The target is a bacterial ATPase F1/V1/A1 complex alpha/beta subunit N-terminal domain-containing protein.

Target sequence: MQDLEAVVRELGQTFRLKGTTAVGDVVLIMVDNPLTMLYGLVTGIERDASRLDEWWHLAMQLLSFPPQHAVWTLRTPQFTGREIFTMGGEKRFVKALDFGGQDGVTGNTIPTVVKKPTLRRIK

Starting minibinder: SKKEVRKNYDELDKRLFKFLEKRGISKDKIKFLSFLQGMILFYSSGVEDEELEEEFKKIQEEYSKKNPKLKKLFKIQKKIFEILNKLN

Modelled complex:
Amino acid sequence: MQDLEAVVRELGQTFRLKGTTAVGDVVLIMVDNPLTMLYGLVTGIERDASRLDEWWHLAMQLLSFPPQHAVWTLRTPQFTGREIFTMGGEKRFVKALDFGGQDGVTGNTIPTVVKKPTLRRIK
Amino acid sequence: SKKEVRKNYDELDKRLFKFLEKRGISKDKIKFLSFLQGMILFYSSGVEDEELEEEFKKIQEEYSKKNPKLKKLFKIQKKIFEILNKLN
Repeated sequence: MQDLEAVVRELGQTFRLKGTTAVGDVVLIMVDNPLTMLYGLVTGIERDASRLDEWWHLAMQLLSFPPQHAVWTLRTPQFTGREIFTMGGEKRFVKALDFGGQDGVTGNTIPTVVKKPTLRRIK
Repeated sequence: SKKEVRKNYDELDKRLFKFLEKRGISKDKIKFLSFLQGMILFYSSGVEDEELEEEFKKIQEEYSKKNPKLKKLFKIQKKIFEILNKLN
């Protein structure tokens, strides 16, 4: 129980440099019970126009076996990694990785090829 | 088992590569993403394989030289899986 919060605090120190989440970002995803970690690639962020409050559909391609597509409806603090949230009765955490201006992996930033123009996104 | 973990890692690598390549992501970035997910698969399995673990460590060091922030990520990943293995 305490382990998820402690791990998230340590990860938050590592990922604090990227306080936003955008299409094309790689996100670290953690789910409790059992404590599980995986990565996802953000493919879409669209406002849920059916709600008065600010809710967003976060679309992700999960880098799992087999690969899965997921759409989670979250508030901004939740999908930007400022809050641990509950979904389906289990705690979860999502935060975009910041690889620095060098794109610290092997070169340029992750391409926006997975970002598609969504005519229904934000009007 | 050790053999099952390697099989799953190989299949993950193949499927992830094809999937991301279709989306136009560069080979270098695909290799990195496949490596990240492969570490999760290996460490979450609970299987002990000193040879594979050493290979992951070498690759982690190569990436950490290029981006020191990744060193912290790899430490946290390892810590999470030590916790998970303790609970098993």

All structures and binding outcomes here are computed, not measured.

## Variant 1

Binder Lys29, in helix 2, has no steady target contact. Does p.Lys29Glu favour or disfavour binding?

It is predicted to disfavour binding. The complex can no longer be modelled confidently. Charge reversal may matter, but no lost contact explains the result.

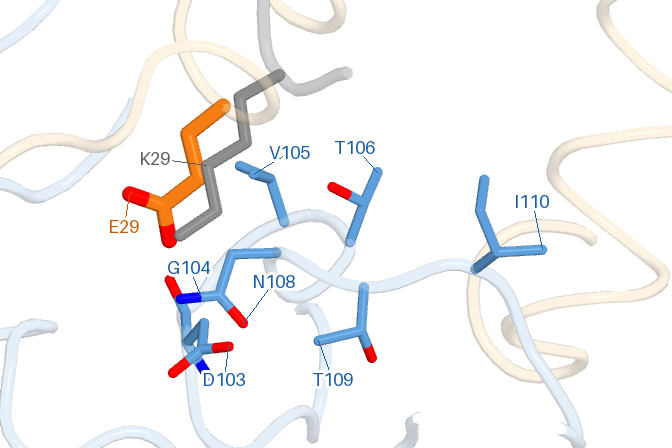
p.Lys29Glu near target Val105, Thr106 and Ile110, with the old side chain gray, the new one orange and target residues blue. Only one of the repeated predictions is pictured each time, with dashes for its possible hydrogen bonds; the text follows the consensus of the predictions, so the two can differ.

## Variant 2

Ile76, in helix 4, packs against target Glu10 and Leu11. How does p.Ile76Phe affect recognition?

Predicted recognition looks essentially the same. The ring keeps those neighbours and reaches target Thr14, while binder Lys79 gains packing against target Glu10. The site apparently tolerates extra bulk without rewarding it here.

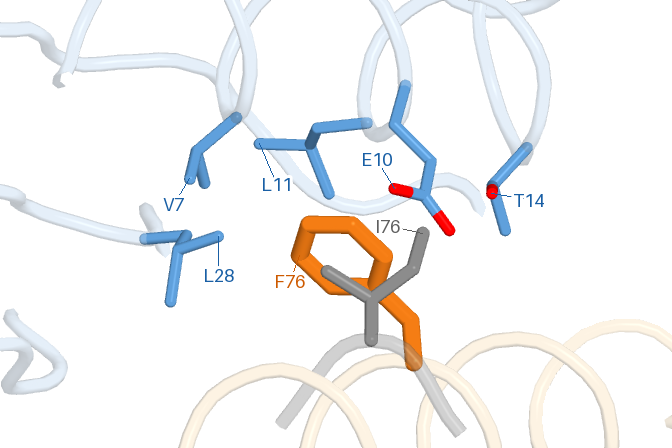
p.Ile76Phe near target Glu10, Leu11 and Thr14.

## Variant 3

Leu16, in helix 1, touches target Leu63, and Ile80, in helix 4, meets target Val7, Met30 and Met37. What would you expect p.Leu16Phe/p.Ile80Asn to do to binding strength?

Probably weaken it, by prediction. No reliable pose emerges. Polar asparagine may suit that greasy patch poorly, or phenylalanine may crowd its site; the effects cannot be separated.

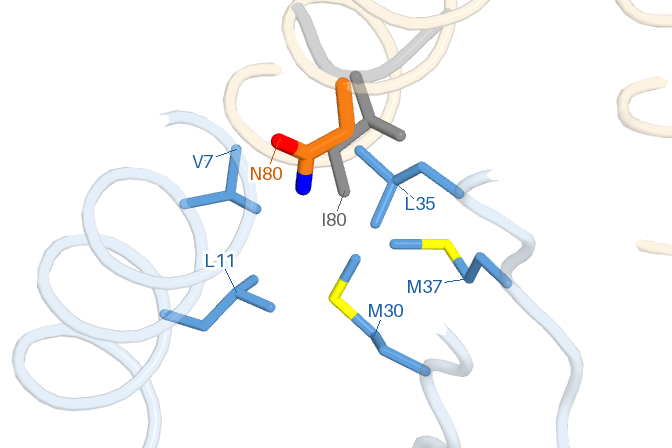
p.Ile80Asn, overlaid on the reference pose, near target Val7, Met30 and Met37.

## Variant 4

Lys29 lacks a steady partner, whereas Lys79, in helix 4, forms a salt bridge with target Glu10. Is binding helped or hindered by p.Lys29Glu/p.Lys79Glu?

Modelled binding is hindered, and the binder's placement becomes uncertain. Glu79 could repel target Glu10, but p.Lys29Glu is unfavourable alone, so the second mutation's cost is unknown.

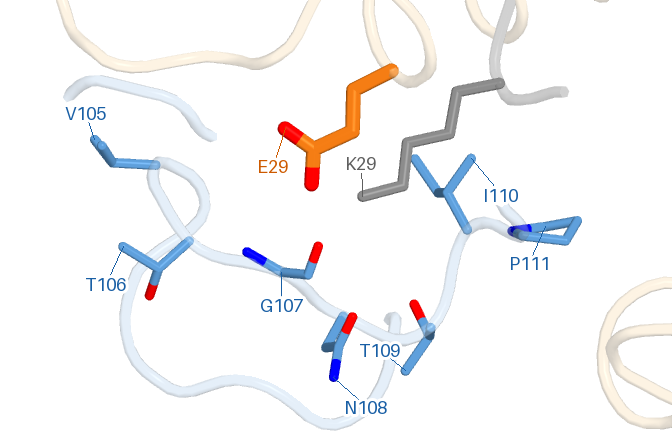
p.Lys29Glu near target Val105, Thr106 and Ile110.

## Variant 5

Asp28, in helix 2, makes no consistent target contact. What happens to recognition with p.Asp28Thr?

Predicted recognition suffers, with no dependable docking arrangement. The contacts offer no explanation, though aspartate near a helix's start can stabilise it. The starting design remains the reference.

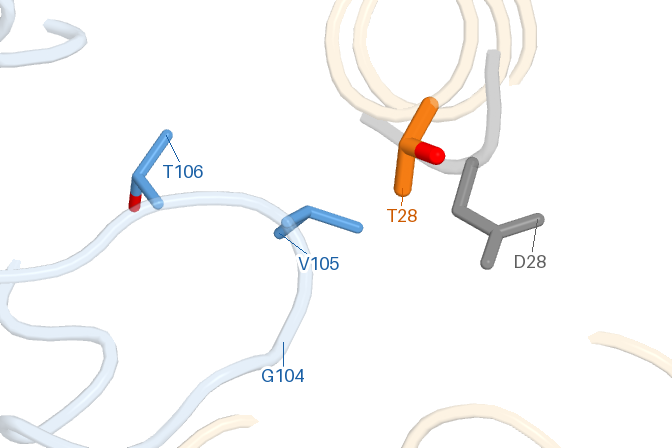
p.Asp28Thr near target Gly104, Val105 and Thr106.

## Variant 6

In helix 4, Lys69 forms a salt bridge with target Asp98, and Ile76 touches target Glu10 and Leu11. What might p.Lys69Leu/p.Ile76Phe do to affinity?

The prediction is that it rises, and this variant becomes the reference. The binder shifts: Leu69 packs against target Arg16 and Phe99, and Phe76 against target Val7, Leu11 and Thr14. Binder Asp28 also reaches target Ile110, and binder Leu73 meets target Tyr39.

Since p.Ile76Phe alone is neutral, Leu69 seems important, by itself or in cooperation with the ring. Nonpolar packing may be worth more here than the salt bridge.

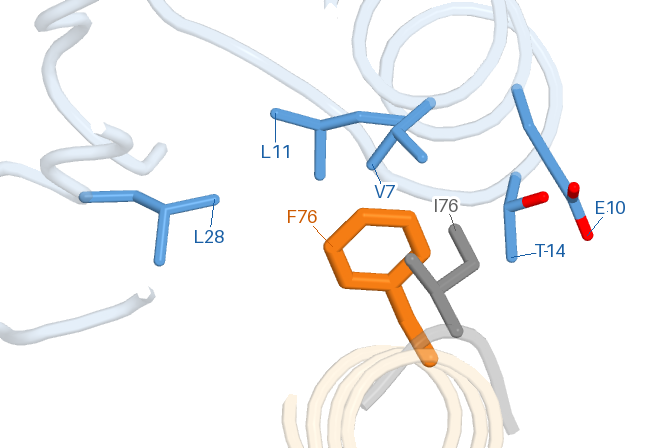
p.Ile76Phe near target Val7, Leu11 and Thr14.

## Variant 7

Leu20, in helix 1, rests against target Gln61, while Lys66, in helix 3, has no steady partner. Does p.Leu20Ser/p.Lys66Asn favour binding?

It disfavours binding in the model. Neither new residue holds a target contact, and the pose moves. Helix 1 gains packing elsewhere, but binder Phe19, Asp28 and Phe32 lose target Gln61, Ile110 and Val105, respectively. Losing leucine's bulk is a plausible cause, though neither mutation is tested alone.

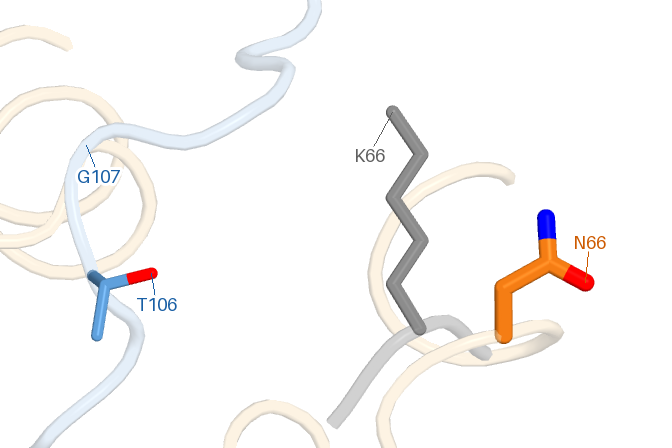
p.Lys66Asn near target Thr106 and Gly107.

## Variant 8

In the current reference, Lys29 hydrogen-bonds to the backbone of target Gly24. How does p.Lys29Asp change recognition?

Predicted recognition suffers greatly, and no trustworthy pose is found. Aspartate cannot donate that bond. Glutamate is also unfavourable, even in a design lacking the bond, suggesting a broader dislike of negative charge here.

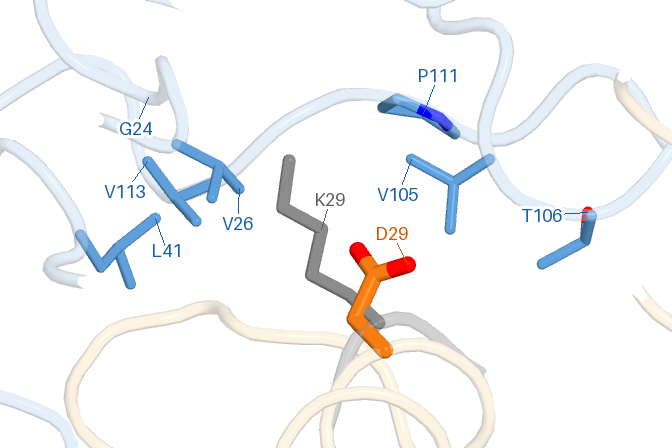
p.Lys29Asp, overlaid on the reference pose, near target Gly24, Val105 and Thr106.

## Variant 9

Arg15, in helix 1, only grazes target Pro66, and Ile80 contacts target Val7 and Met37. What would you expect of binding with p.Arg15Gln/p.Ile80Phe?

It is predicted to strengthen greatly, making this the new reference. Gln15 lies against target Phe65, Pro66 and Pro67. Phe80 keeps isoleucine's partners and adds target Leu35 and Thr36. Some peripheral packing is exchanged, and binder Gln37 gains a hydrogen bond to target Tyr39's backbone. Fuller coverage of both largely nonpolar patches may explain the gain, but neither mutation can take sole credit.

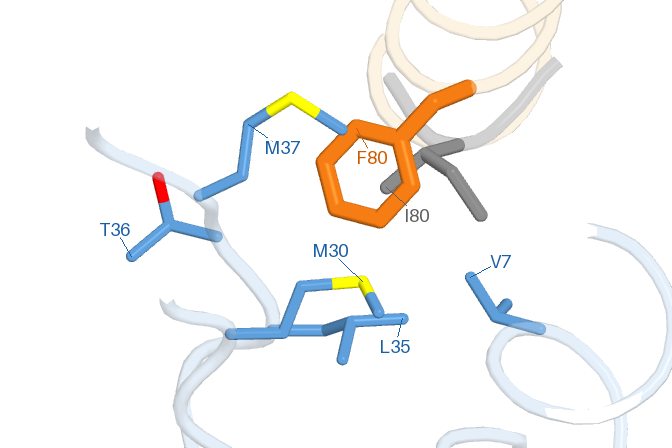
p.Ile80Phe near target Val7, Leu35, Thr36 and Met37.

## Variant 10

Leu36, in helix 2, packs against target Tyr39. Is p.Leu36Lys favourable or unfavourable for binding?

It is computed to be strongly unfavourable, leaving the binder without a convincing placement. Lysine probably loses leucine's fit against the ring, and may bury a charge as well.

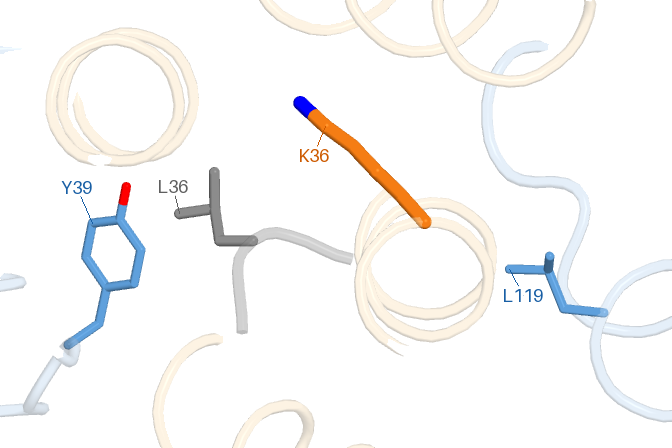
p.Leu36Lys, overlaid on the reference pose, near target Tyr39 and Leu119.

## Variant 11

Glu11, in helix 1, leans on target Phe65, and Phe80 covers target Val7, Leu35, Thr36 and Met37. How does recognition respond to p.Glu11Asn/p.Phe80Met?

Modelled recognition falls sharply. Asn11 scarcely reaches target Phe65, and Met80 retains only target Val7 and Met37. Binder Gln15 loses target Phe65 and Pro66, although binder Phe76 gains some packing. Thinner coverage at either patch could be responsible.

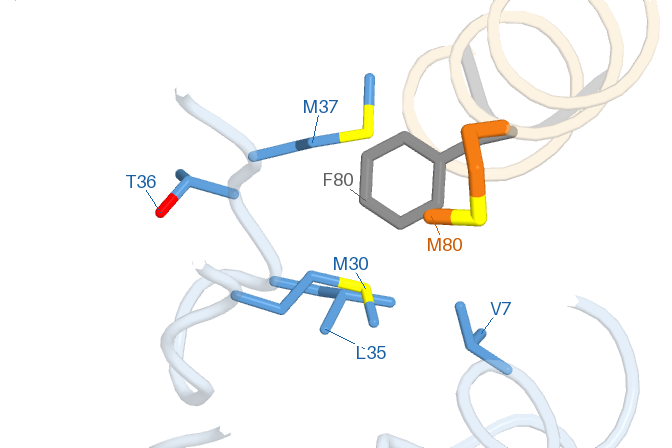
p.Phe80Met near target Val7, Leu35, Thr36 and Met37.

## Variant 12

Tyr63, in helix 3, touches target Ile110, Val113 and Val114. What, if anything, should p.Tyr63Phe do to binding strength?

Probably nothing, by prediction, and the reference keeps tyrosine. Phe63 packs against target Pro111 instead. Neither the hydroxyl nor these particular loop contacts appear essential.

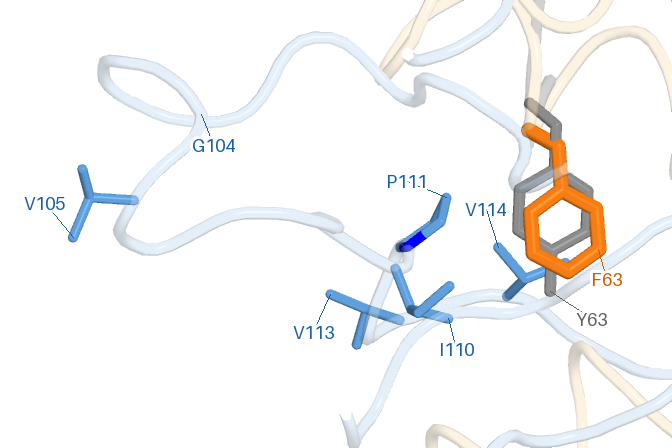
p.Tyr63Phe near target Ile110, Pro111, Val113 and Val114.

## Variant 13

Leu36 still sits against target Tyr39. Does p.Leu36Ile work for or against binding?

It works strongly against predicted binding, and the pose is unresolved. Isoleucine matches leucine in size and greasiness but branches closer to the backbone and is less suited to helices. Alongside the lysine result, this suggests that leucine's shape matters.

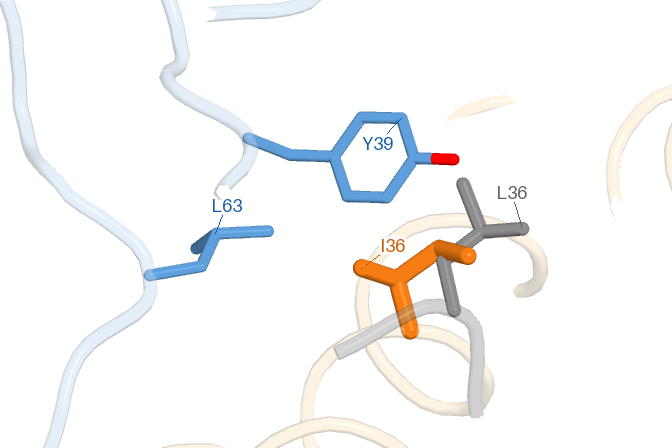
p.Leu36Ile near target Tyr39 and Leu63.

## Variant 14

Glu11 contacts target Phe65. Gln37, in helix 2, packs against target Leu63 and hydrogen-bonds to the backbones of target Tyr39 and Leu63. What does p.Glu11Arg/p.Gln37Glu mean for recognition?

Computed recognition deteriorates severely. Arg11 only brushes target Phe65, and Glu37 keeps its packing but loses the hydrogen bonds. As the pose shifts, binder Gln15 and Phe19 lose contacts with the target's Phe65–Pro67 loop. Glutamate lacks glutamine's amide donor, a likely handicap beside backbone carbonyls, though Arg11 may contribute too.

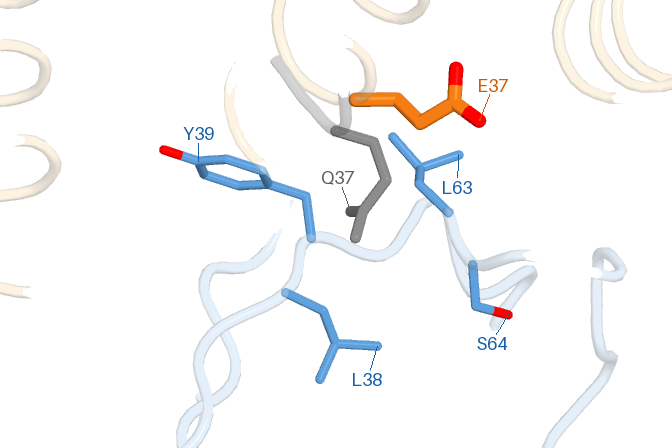
p.Gln37Glu near target Leu38, Tyr39, Leu63 and Ser64.

## Variant 15

Phe19, in helix 1, packs against target Pro67. What effect would you expect from p.Phe19Ile?

Predicted binding strengthens, and the mutation joins the reference. Ile19 touches both target Gln61 and Pro67. The smaller side chain may fit between them more comfortably, outweighing binder Gln15's loss of target Phe65 and Pro66 and binder Arg23's loss of target Gln61.

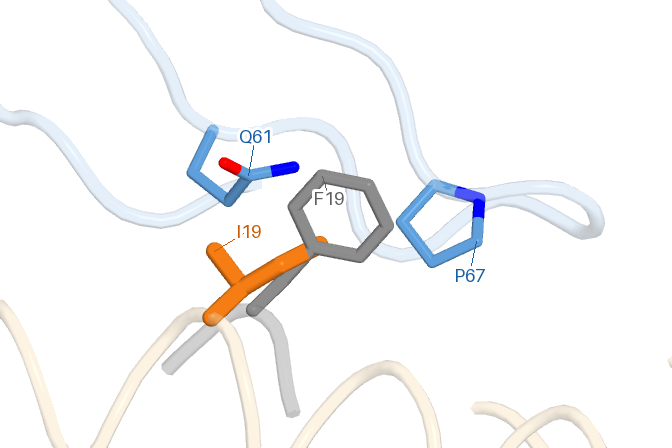
p.Phe19Ile near target Gln61 and Pro67.

## Variant 16

Ile83, in helix 4, has no lasting target contact. Does p.Ile83Thr favour or disfavour binding?

It favours binding in the model and is kept. Thr83 meets target Gln2, a polar neighbour that may suit threonine better. The pose also adjusts: binder Asp28 and Lys29 reach target Val105, with Lys29 hydrogen-bonding to its backbone, while binder Ile25 and Leu33 lose target Leu41 and Val26. The benefit may therefore be partly indirect.

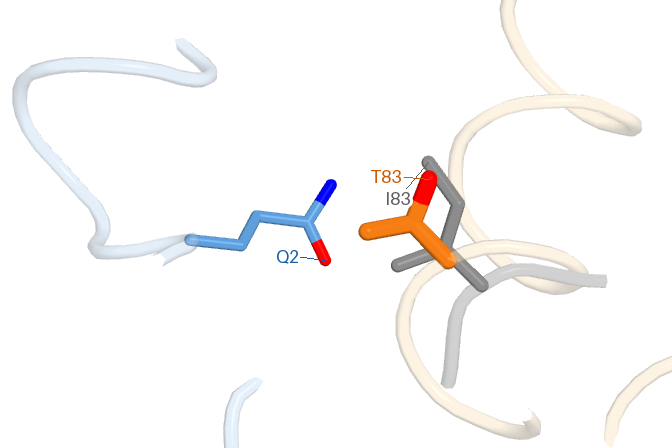
p.Ile83Thr near target Gln2.

## The resulting design

The best design carries p.Arg15Gln/p.Phe19Ile/p.Lys69Leu/p.Ile76Phe/p.Ile80Phe/p.Ile83Thr. Its interface is confidently modelled, and its predicted binding is far better than the starting design's.

Final sequence: SKKEVRKNYDELDKQLFKILEKRGISKDKIKFLSFLQGMILFYSSGVEDEELEEEFKKIQEEYSKKNPLLKKLFKFQKKFFETLNKLN

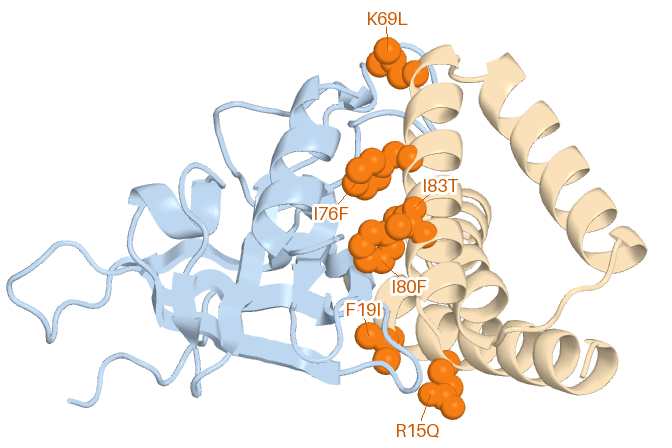
The final complex, with the target pale blue, the binder pale orange and the mutated side chains as orange spheres.

## What the target wants

The predictions favour broad nonpolar packing around a few polar anchors. In binder helix 2, they favour leucine at 36 against target Tyr39, glutamine at 37 to bond with the target backbone, and lysine at 29 beside the target's Val105 loop.

In binder helix 4, they favour leucine at 69 against target Arg16 and Phe99, paired with phenylalanine at 76 near target Leu11. Phenylalanine at 80 covers target Val7, Leu35 and Met37, and threonine at 83 suits target Gln2. In binder helix 1, Glu11, Gln15 and Ile19 line the target's Phe65–Pro67 loop. Support for the choices at 11, 15, 37, 69 and 80 comes from paired mutations, so it is less direct.

The predictions argue against acidic residues at binder position 29, threonine at 28, and lysine or even isoleucine at 36. More tentatively, they discourage glutamate at 37, serine at 20, and asparagine or methionine at 80.